Designing a minibinder against a DUF3168 protein

The target is a DUF3168 domain-containing protein from Coriobacteriia, and the sequence used may be a single domain of it.

Target sequence: MPRAVQRLSLAVFLGCLIDAIEQGTGTKCYDSPENRASPLYSVELQNTQPENTKTMYIDAISVWVHCISEPVRPYSNAKVLGMIQRLEQALADGFELPEPFSLYRTTFDGVQTLKKDETDEGHAIVGVTFRVCYGLRVK

The binding site spans several strands and neighboring loops, mixing hydrophobic, polar and charged side chains. The binder is a helical protein of 87 residues.

Starting binder: SDDDVDMTDEELEAFMRKFRYYYRMWFFRRILNGEDDDEEDLTMEAYLNTLSEEEVKKKFGKEYTKKRVRKIIKKYKKLLDRRFARQ

The two are predicted to dock like this:
Amino acid sequence: MPRAVQRLSLAVFLGCLIDAIEQGTGTKCYDSPENRASPLYSVELQNTQPENTKTMYIDAISVWVHCISEPVRPYSNAKVLGMIQRLEQALADGFELPEPFSLYRTTFDGVQTLKKDETDEGHAIVGVTFRVCYGLRVK
Amino acid sequence: SDDDVDMTDEELEAFMRKFRYYYRMWFFRRILNGEDDDEEDLTMEAYLNTLSEEEVKKKFGKEYTKKRVRKIIKKYKKLLDRRFARQ
Repeated sequence: MPRAVQRLSLAVFLGCLIDAIEQGTGTKCYDSPENRASPLYSVELQNTQPENTKTMYIDAISVWVHCISEPVRPYSNAKVLGMIQRLEQALADGFELPEPFSLYRTTFDGVQTLKKDETDEGHAIVGVTFRVCYGLRVK
Repeated sequence: SDDDVDMTDEELEAFMRKFRYYYRMWFFRRILNGEDDDEEDLTMEAYLNTLSEEEVKKKFGKEYTKKRVRKIIKKYKKLLDRRFARQ
């Protein structure tokens, strides 16, 4: 009885998120994109915070999704902006988590930065906060 | 030549995929810290200048020095220029 309610493994969560991004966008997504060519997404965990309600145990998981577009000349933001749009569309309806966990809410925190580098890749970061229910509270 | 980097285009691109991973991470942190007012401070050479020789060897291998990597970066930028000029 006095055991703490089991929280969702962050490794499991990130794996599910990566799969959801890849399935919804058609572009590869990584936890660590070492030696990977653009275009790509990569996920970066920022923090977790408890956000329990009166009825639910909630973890808020804040993630930055890096969007790195293929190089193009003359440079235009069009490719990286397209990646942002497809990312938002891919995540809009949520995704499956293993039982008993469920995705309660997804909040798009916005584009944190967007800039080209000297190799003419676009770099954008989209903040997304995922609120995961990991149990019900009584009373 | 005093900076002879004997790499095929394929070898150069393979190295640069690895280098650009670290460069992208550093680039991102600079922008988020508001340290992006001068584009010269955000180049691949600017990133390389922040590394010690020990860090270069740890990240890229014992055969690499900052001098060699700087030459590789210059060669890579010339490769990119040639490829885009043909399009």

All structures and outcomes here are computed, and none has been checked by experiment. Each step mutates the binder and is compared with the running best, initially the starting design.

1. Binder F27, in helix 1, lies against target K115 and D117, while L80, in helix 4, rests on target T119. Is F27->V/L80->I a predicted upgrade or downgrade for binding? Result: A downgrade, so the starting design stays. No reliable bound arrangement emerges, leaving no new contacts to inspect. Valine has less reach than phenylalanine, and both replacements are beta-branched and less suited to helices, but either could be responsible.

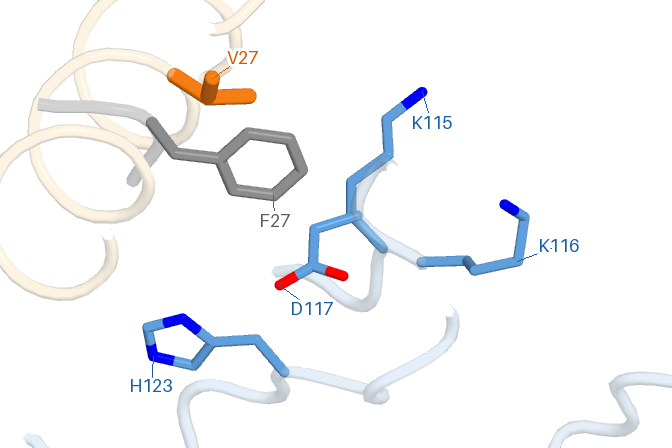
F27->V near target K115, K116, D117 and H123, with the old side chain gray, the new one orange and target residues blue. The close-ups each come from a single predicted structure, whose polar contacts are dashed; a bond that most other predictions lack is treated as absent in the text.

2. R20, in helix 1, hydrogen-bonds to target T119 and forms a salt bridge with target E121; T65 sits in a loop with no lasting target contact. True or false: R20->K/T65->S strengthens predicted binding. Result: True, and this becomes the running best. K20 keeps the salt bridge, S65 makes no contact, and binder F28 picks up target A124. Lysine apparently supplies the charge needed here, though neither mutation can be credited alone.

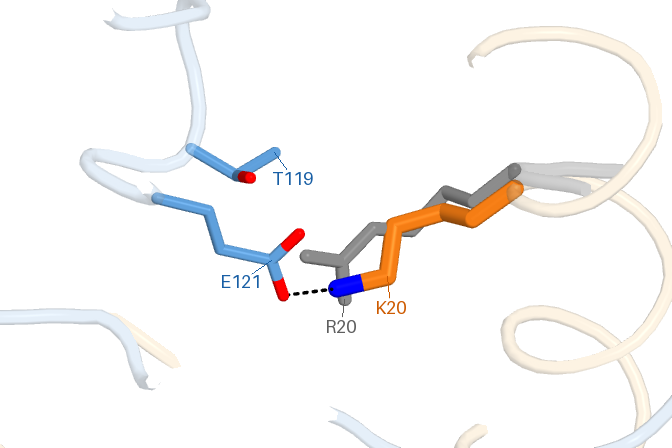
R20->K beside target T119 and E121.

3. I31, in helix 1, touches target T113 and K115, whereas R83, in helix 4, has no regular partner on the target. Is the target predicted to be bound less tightly after I31->L/R83->K? Result: No, more tightly, and both mutations are kept. L31 touches K115 and K83 stays uninvolved. Elsewhere, binder R24 gains a hydrogen bond to the backbone of target R36. Leucine's preference for helices may help, but the pair is not tested separately.

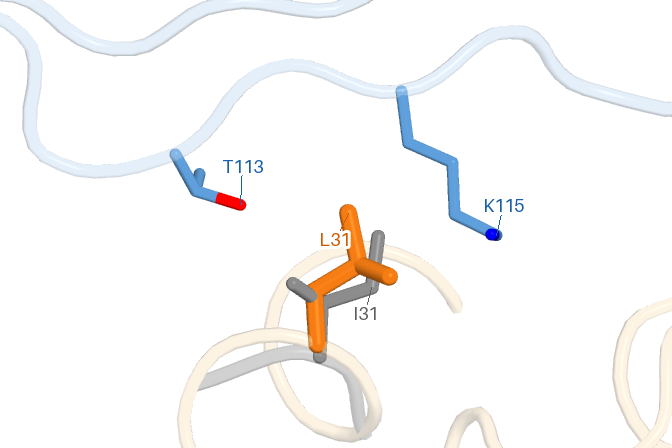
I31->L beside target T113 and K115.

4. F28, in helix 1, sets its ring against target H66, H123 and I125. Would you expect F28->A to loosen the binder's hold? Result: No, the modelled hold tightens, giving a new running best. A28 only grazes those residues, but binder Y23 gains a hydrogen bond to the backbone of target E118, and binder L31 reaches target T113. Removing the ring may let the helix settle better against the strands.

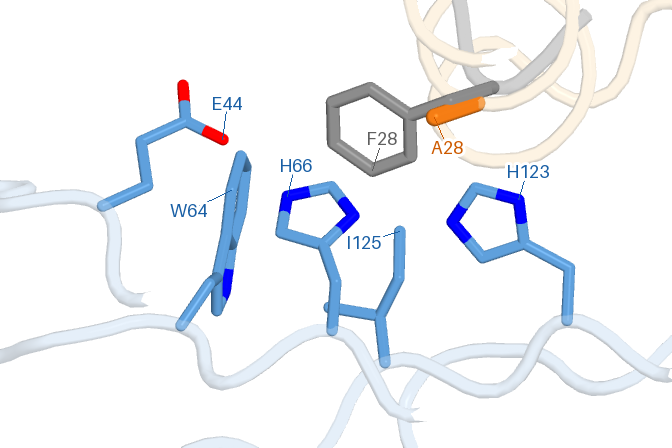
F28->A facing target W64, H66, H123 and I125.

5. L32, in helix 1, nestles against target W64 and I125. Is L32->D likely to strengthen binding? Result: No, predicted binding is much weaker, and leucine stays. D32 still meets W64 but loses I125, and binder Y23 and R24 lose their hydrogen bonds to the target backbone. A short, charged side chain probably pays a heavy price for shedding water on this hydrophobic patch.

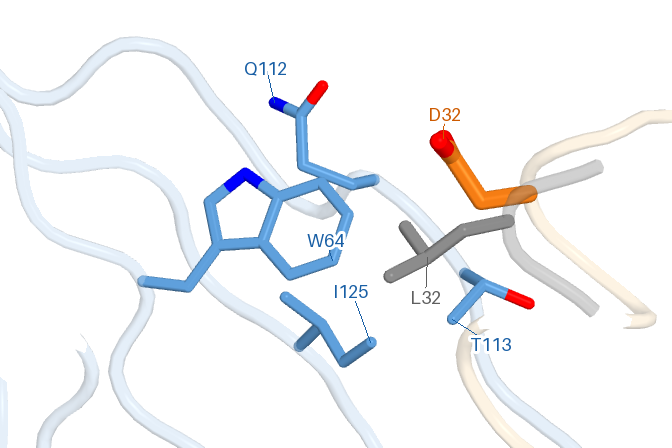
L32->D near target W64, Q112, T113 and I125.

6. L31 contacts target T113 and K115, and binder loop residue L42 also leans on K115. Pick the word for the predicted binding of L31->E/L42->F: stronger or weaker? Result: Weaker, by a wide margin, so the pair is dropped. E31 keeps both neighbors and adds a salt bridge with K115, while F42 loses touch with the target. The new charge pair may not repay the lost hydrophobic cover along the lysine's carbon chain.

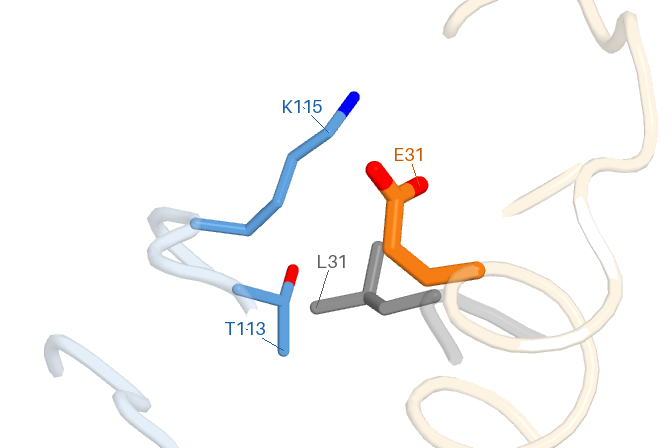
L31->E beside target T113 and K115.

7. With L31 against target T113 and K115, and L80 against target T119, is L31->Y/L80->K an upgrade or a downgrade? Result: A large predicted downgrade, and neither is kept. Y31 retains the same neighbors. K80 bonds to the backbone of target E118 and pairs with target D120, but comes close to the positive target R73. That repulsion, the bulk of tyrosine, or both could outweigh the new bonds.

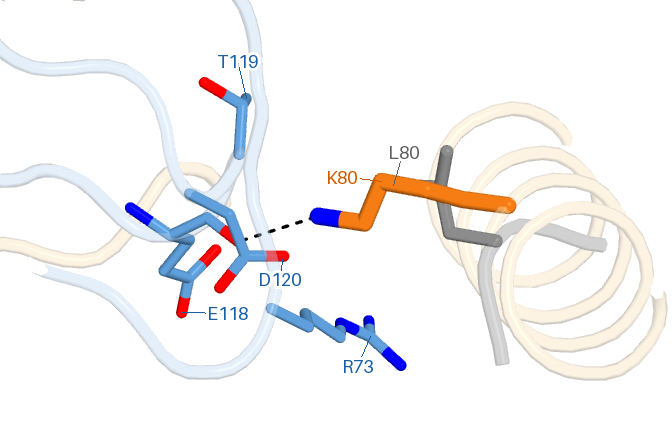
L80->K among target R73, E118, T119 and D120.

8. In helix 1, R17 touches target N35, and A28 just brushes target H66, H123 and I125. True or false: R17->L/A28->N improves modelled binding. Result: False; it gets weaker, and the running best stands. L17 contacts target A37 instead. N28 hydrogen-bonds to both histidines, yet binder Y23 loses its bond to target E118. That fits the idea that position 28 has little room, although the change at 17 may also matter.

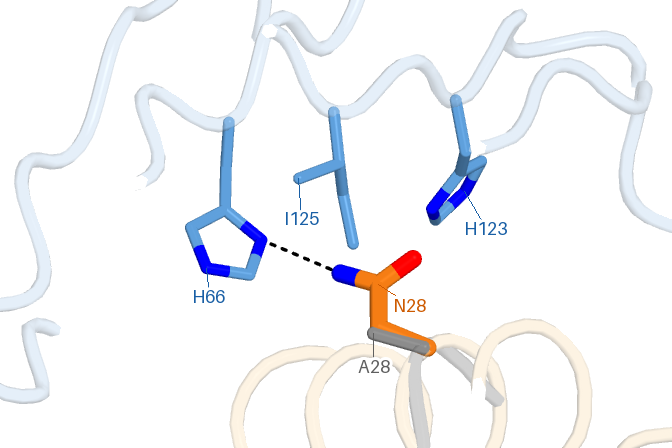
A28->N facing target H66, H123 and I125.

9. Y23, in helix 1, rests on target D117 and hydrogen-bonds to the backbone of target E118. Do the predictions have the target bound less tightly after Y23->L? Result: Yes, less tightly, so tyrosine remains. L23 makes no lasting contact, and binder F27 and L31 lose their contacts with target D117 and K115, respectively. Leucine presumably lacks the reach and the hydroxyl needed to hold this edge of the site.

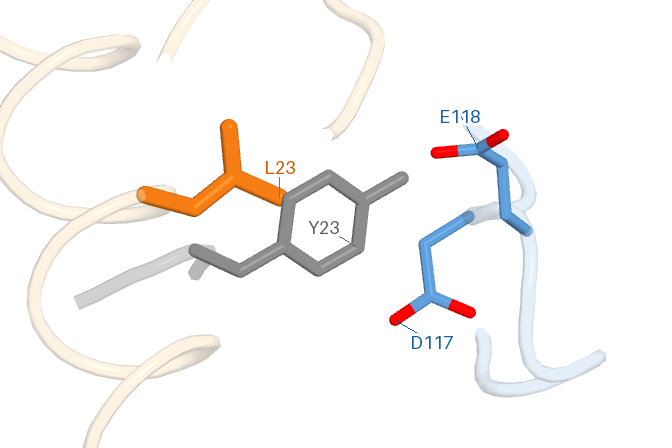
Y23->L near target D117 and E118.

10. Binder D38 lies in a loop and has no steady contact with the target. Would you expect D38->N to loosen the hold? Result: No, it is predicted to tighten it, and the mutation is carried forward. N38 makes no contact either, though binder Y21 gains a hydrogen bond to target S32. Local contacts do not explain the gain; removing a charge from a very acidic loop might ease repulsion within the binder.

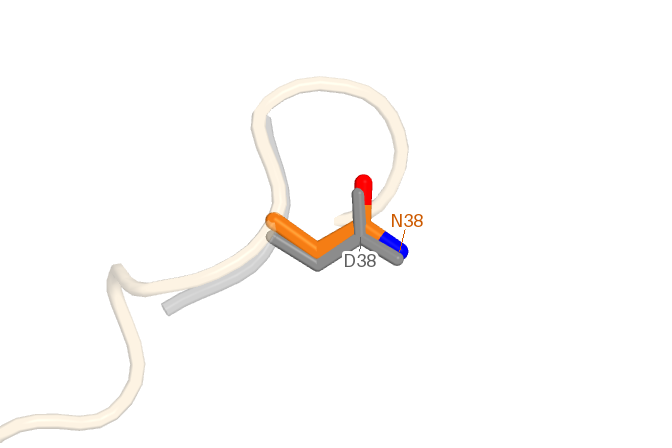
D38->N, with no target residue near enough to be drawn.

11. R24, in helix 1, reaches three parts of the target: the backbone of R36, the side chain of I68 and the charge of E121. Is R24->K likely to strengthen binding? Result: No, it probably weakens it, and arginine stays. K24 keeps I68 and E121 and adds bonds to target D117 and T119, but loses R36. Arginine's broad, forked tip seems better able to link that backbone with E121.

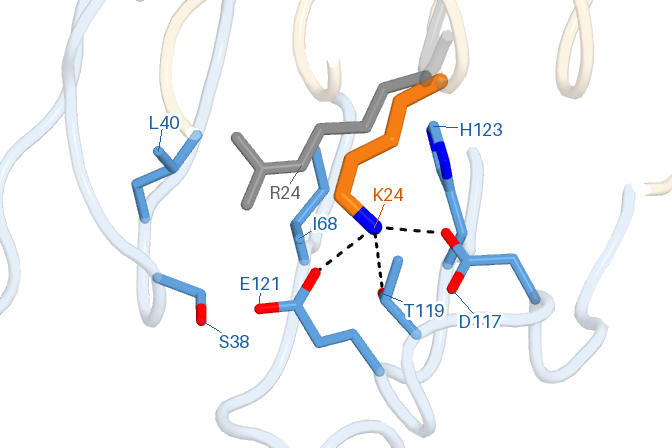
R24->K among target I68, D117, T119, E121 and H123.

12. Y23 engages target D117 and the E118 backbone, while K77, in helix 4, forms a salt bridge with E118. Stronger or weaker: which describes the predicted binding of Y23->K/K77->Y? Result: Much weaker, so both are discarded. K23 gives up the tyrosine's contacts and sits near the like-charged target K115. Y77 touches E118 but cannot pair with its charge. Both changes plausibly hurt, and step 9 already suggests that losing Y23 is costly.

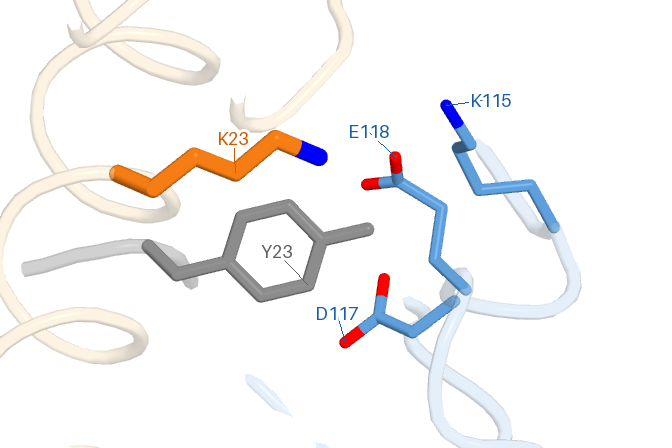
Y23->K near target K115, D117 and E118.

13. F27 now covers target K115, D117 and H123, and L80 still touches target T119. For modelled binding, is F27->D/L80->F an upgrade or a downgrade? Result: A steep downgrade, leaving the running best in place. The binder finds no dependable position on the target, so its contacts cannot be read. Aspartate would remove the ring and put a negative charge near D117, though the bulkier F80 may share the blame.

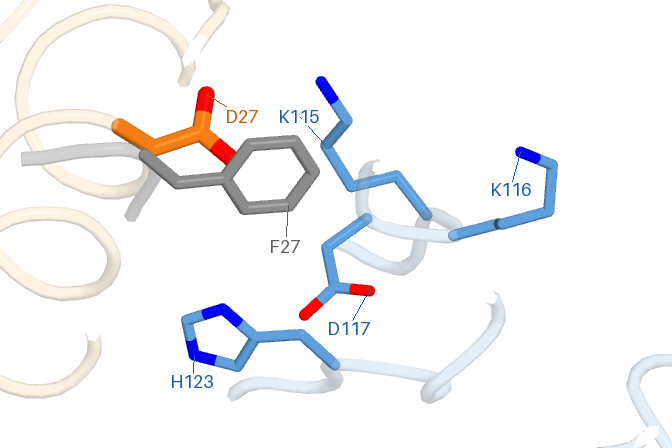
F27->D near target K115, K116, D117 and H123.

14. R29, in helix 1, forms a salt bridge with target E44. True or false: R29->I strengthens predicted binding. Result: False; binding gets far weaker, and R29 is retained. I29 has no steady target partner, and the salt bridge from binder E39 to target K115 also disappears. The size of this loss from a single mutation suggests that a long, positive side chain reaching E44 is an important anchor.

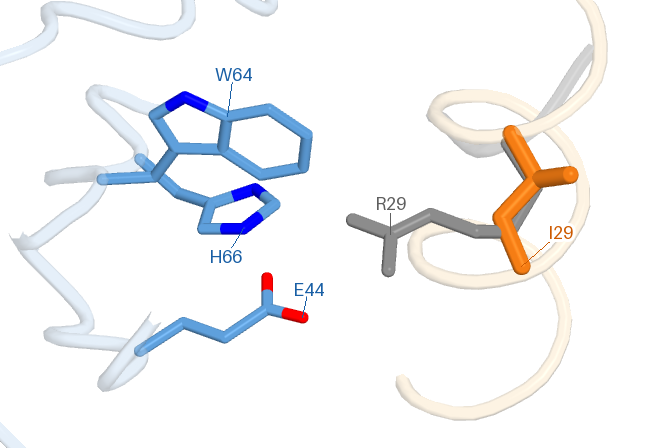
R29->I near target E44, W64 and H66.

15. Binder M44, in helix 2, touches target E118 and T119 and hydrogen-bonds to E118 through its own backbone. D81, in helix 4, pairs with target R73. Is the target expected to be bound less tightly after M44->L/D81->T? Result: Yes, far less tightly, so neither is adopted. L44 preserves the methionine's contacts, whereas T81 hardly reaches R73. The missing salt bridge is the likelier cause, though no variant isolates it.

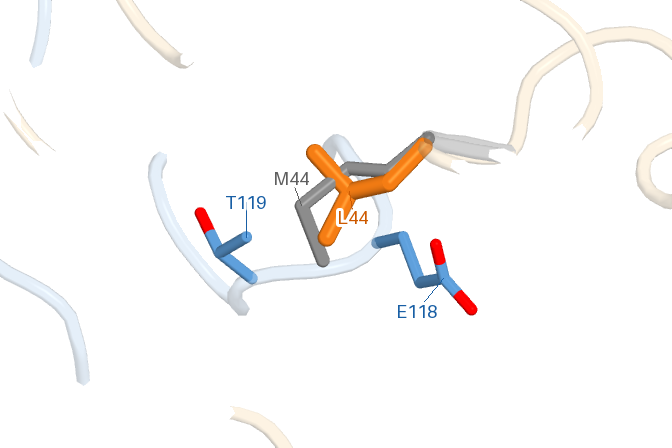
M44->L beside target E118 and T119.

16. A14, in helix 1, makes only glancing contact with target N35. Would you expect A14->R to loosen the hold? Result: Yes, the computed hold loosens, and alanine stays. R14 finds no lasting partner, binder R17 loses target A37, and binder Y21 loses its bond to target S32. A large positive side chain may disturb the nearby R17, but the contacts offer no firm explanation.

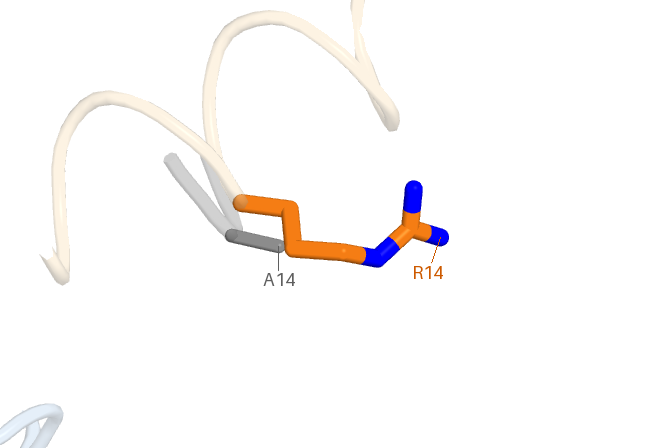
A14->R, with no target residue within drawing range.

17. Binder loop residue E39 forms a salt bridge with target K115. Is E39->A likely to strengthen binding? Result: No, it is predicted to be about neutral, and the running best keeps E39. A39 loses the bridge and makes no replacement contact. A charge pair from a loop, probably mobile and exposed to water, may contribute little.

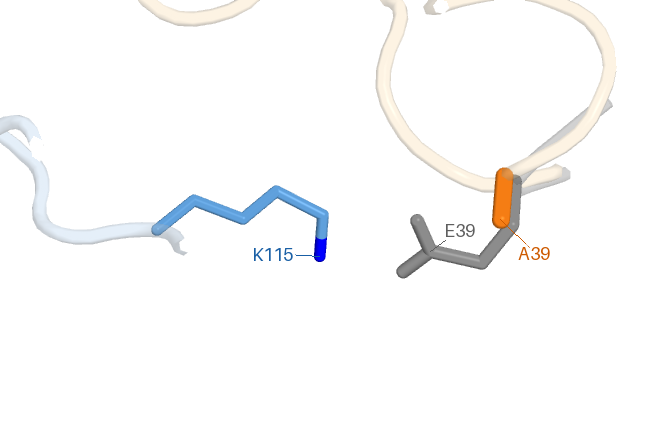
E39->A near target K115.

18. F27 touches target K115, D117 and H123, and L31 touches target T113 and K115. Pick the word for the modelled binding of F27->M/L31->I: stronger or weaker? Result: Far weaker, so the pair is set aside. M27 keeps only D117 and I31 only K115, while binder L32 loses target I125. Both replacements are hydrophobic, which suggests that shape matters too, although their separate effects are unknown.

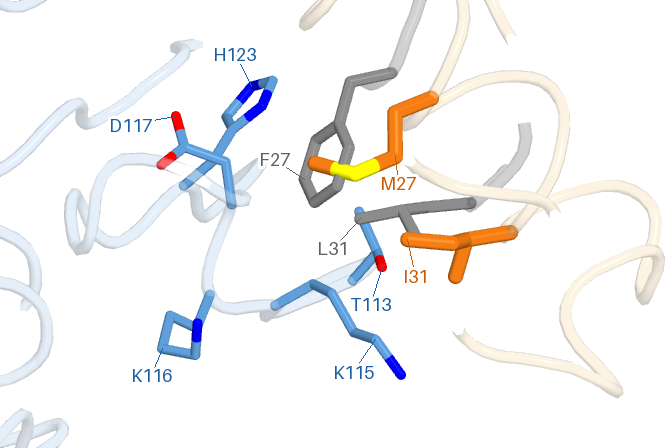
F27->M/L31->I near target T113, K115, K116, D117 and H123.

19. Starting again from the F27 ring against target K115, D117 and H123, is F27->K alone an upgrade or a downgrade? Result: A predicted downgrade, and phenylalanine stays. K27 touches K115, hydrogen-bonds to the backbone of target K116 and forms a salt bridge with D117. However, it loses H123, and binder Y23 and R24 lose their bonds to the target backbone. The flat ring probably seats the helix in a way these polar links cannot.

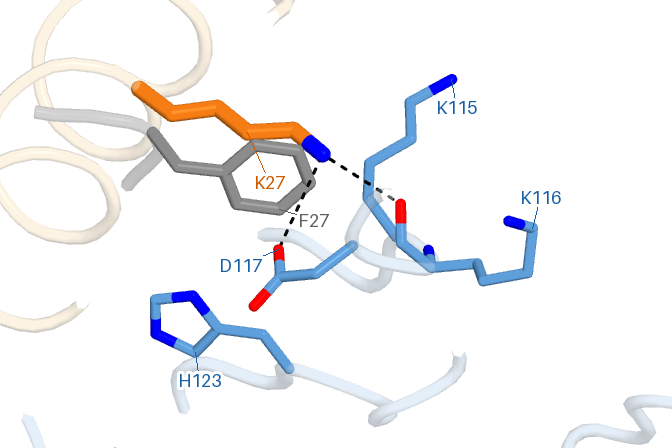
F27->K beside target K115, K116, D117 and H123.

The best design overall carries R20->K/F28->A/I31->L/D38->N/T65->S/R83->K. Its interface is modelled with confidence, and its predicted binding is far better than that of the starting design.

Final binder: SDDDVDMTDEELEAFMRKFKYYYRMWFARRLLNGEDDNEEDLTMEAYLNTLSEEEVKKKFGKEYSKKRVRKIIKKYKKLLDRKFARQ

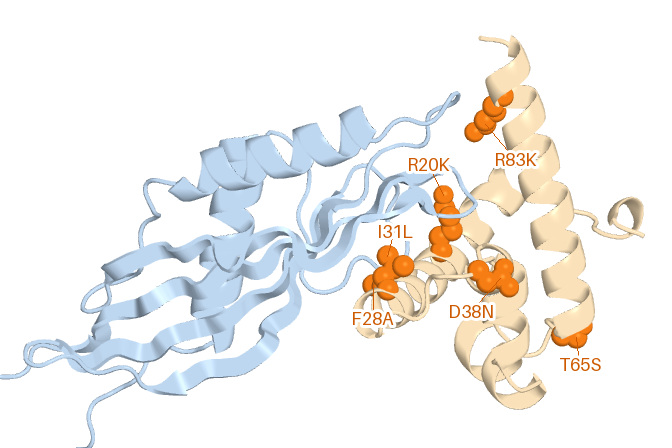
The final complex, with the target pale blue, the binder pale orange and side chains that differ from the start shown as orange spheres.

What does this target want from a binder? The predictions favor an interface carried mainly by helix 1. Single mutations support tyrosine at 23 for target D117 and E118, arginine at 24 for the target R36 backbone and E121, phenylalanine at 27 across target K115, D117 and H123, arginine at 29 for target E44, and hydrophobic leucine at 32 against target W64 and I125. They also favor small alanines at 14 and 28, and neutral asparagine over aspartate at 38.

Paired mutations give less certain support to a positive residue at 20 for target E121, leucines at 31, 42 and 80, lysine at 77 for target E118, and aspartate at 81 for target R73.

The predictions argue against putting charge on the hydrophobic patch, crowding position 28, or placing positive side chains next to target K115 or R73 at positions 23 or 80. A new salt bridge or hydrogen bond is no guarantee of better modelled binding, especially when it comes at the cost of close packing or of the bonds from binder Y23 and R24 to the target backbone.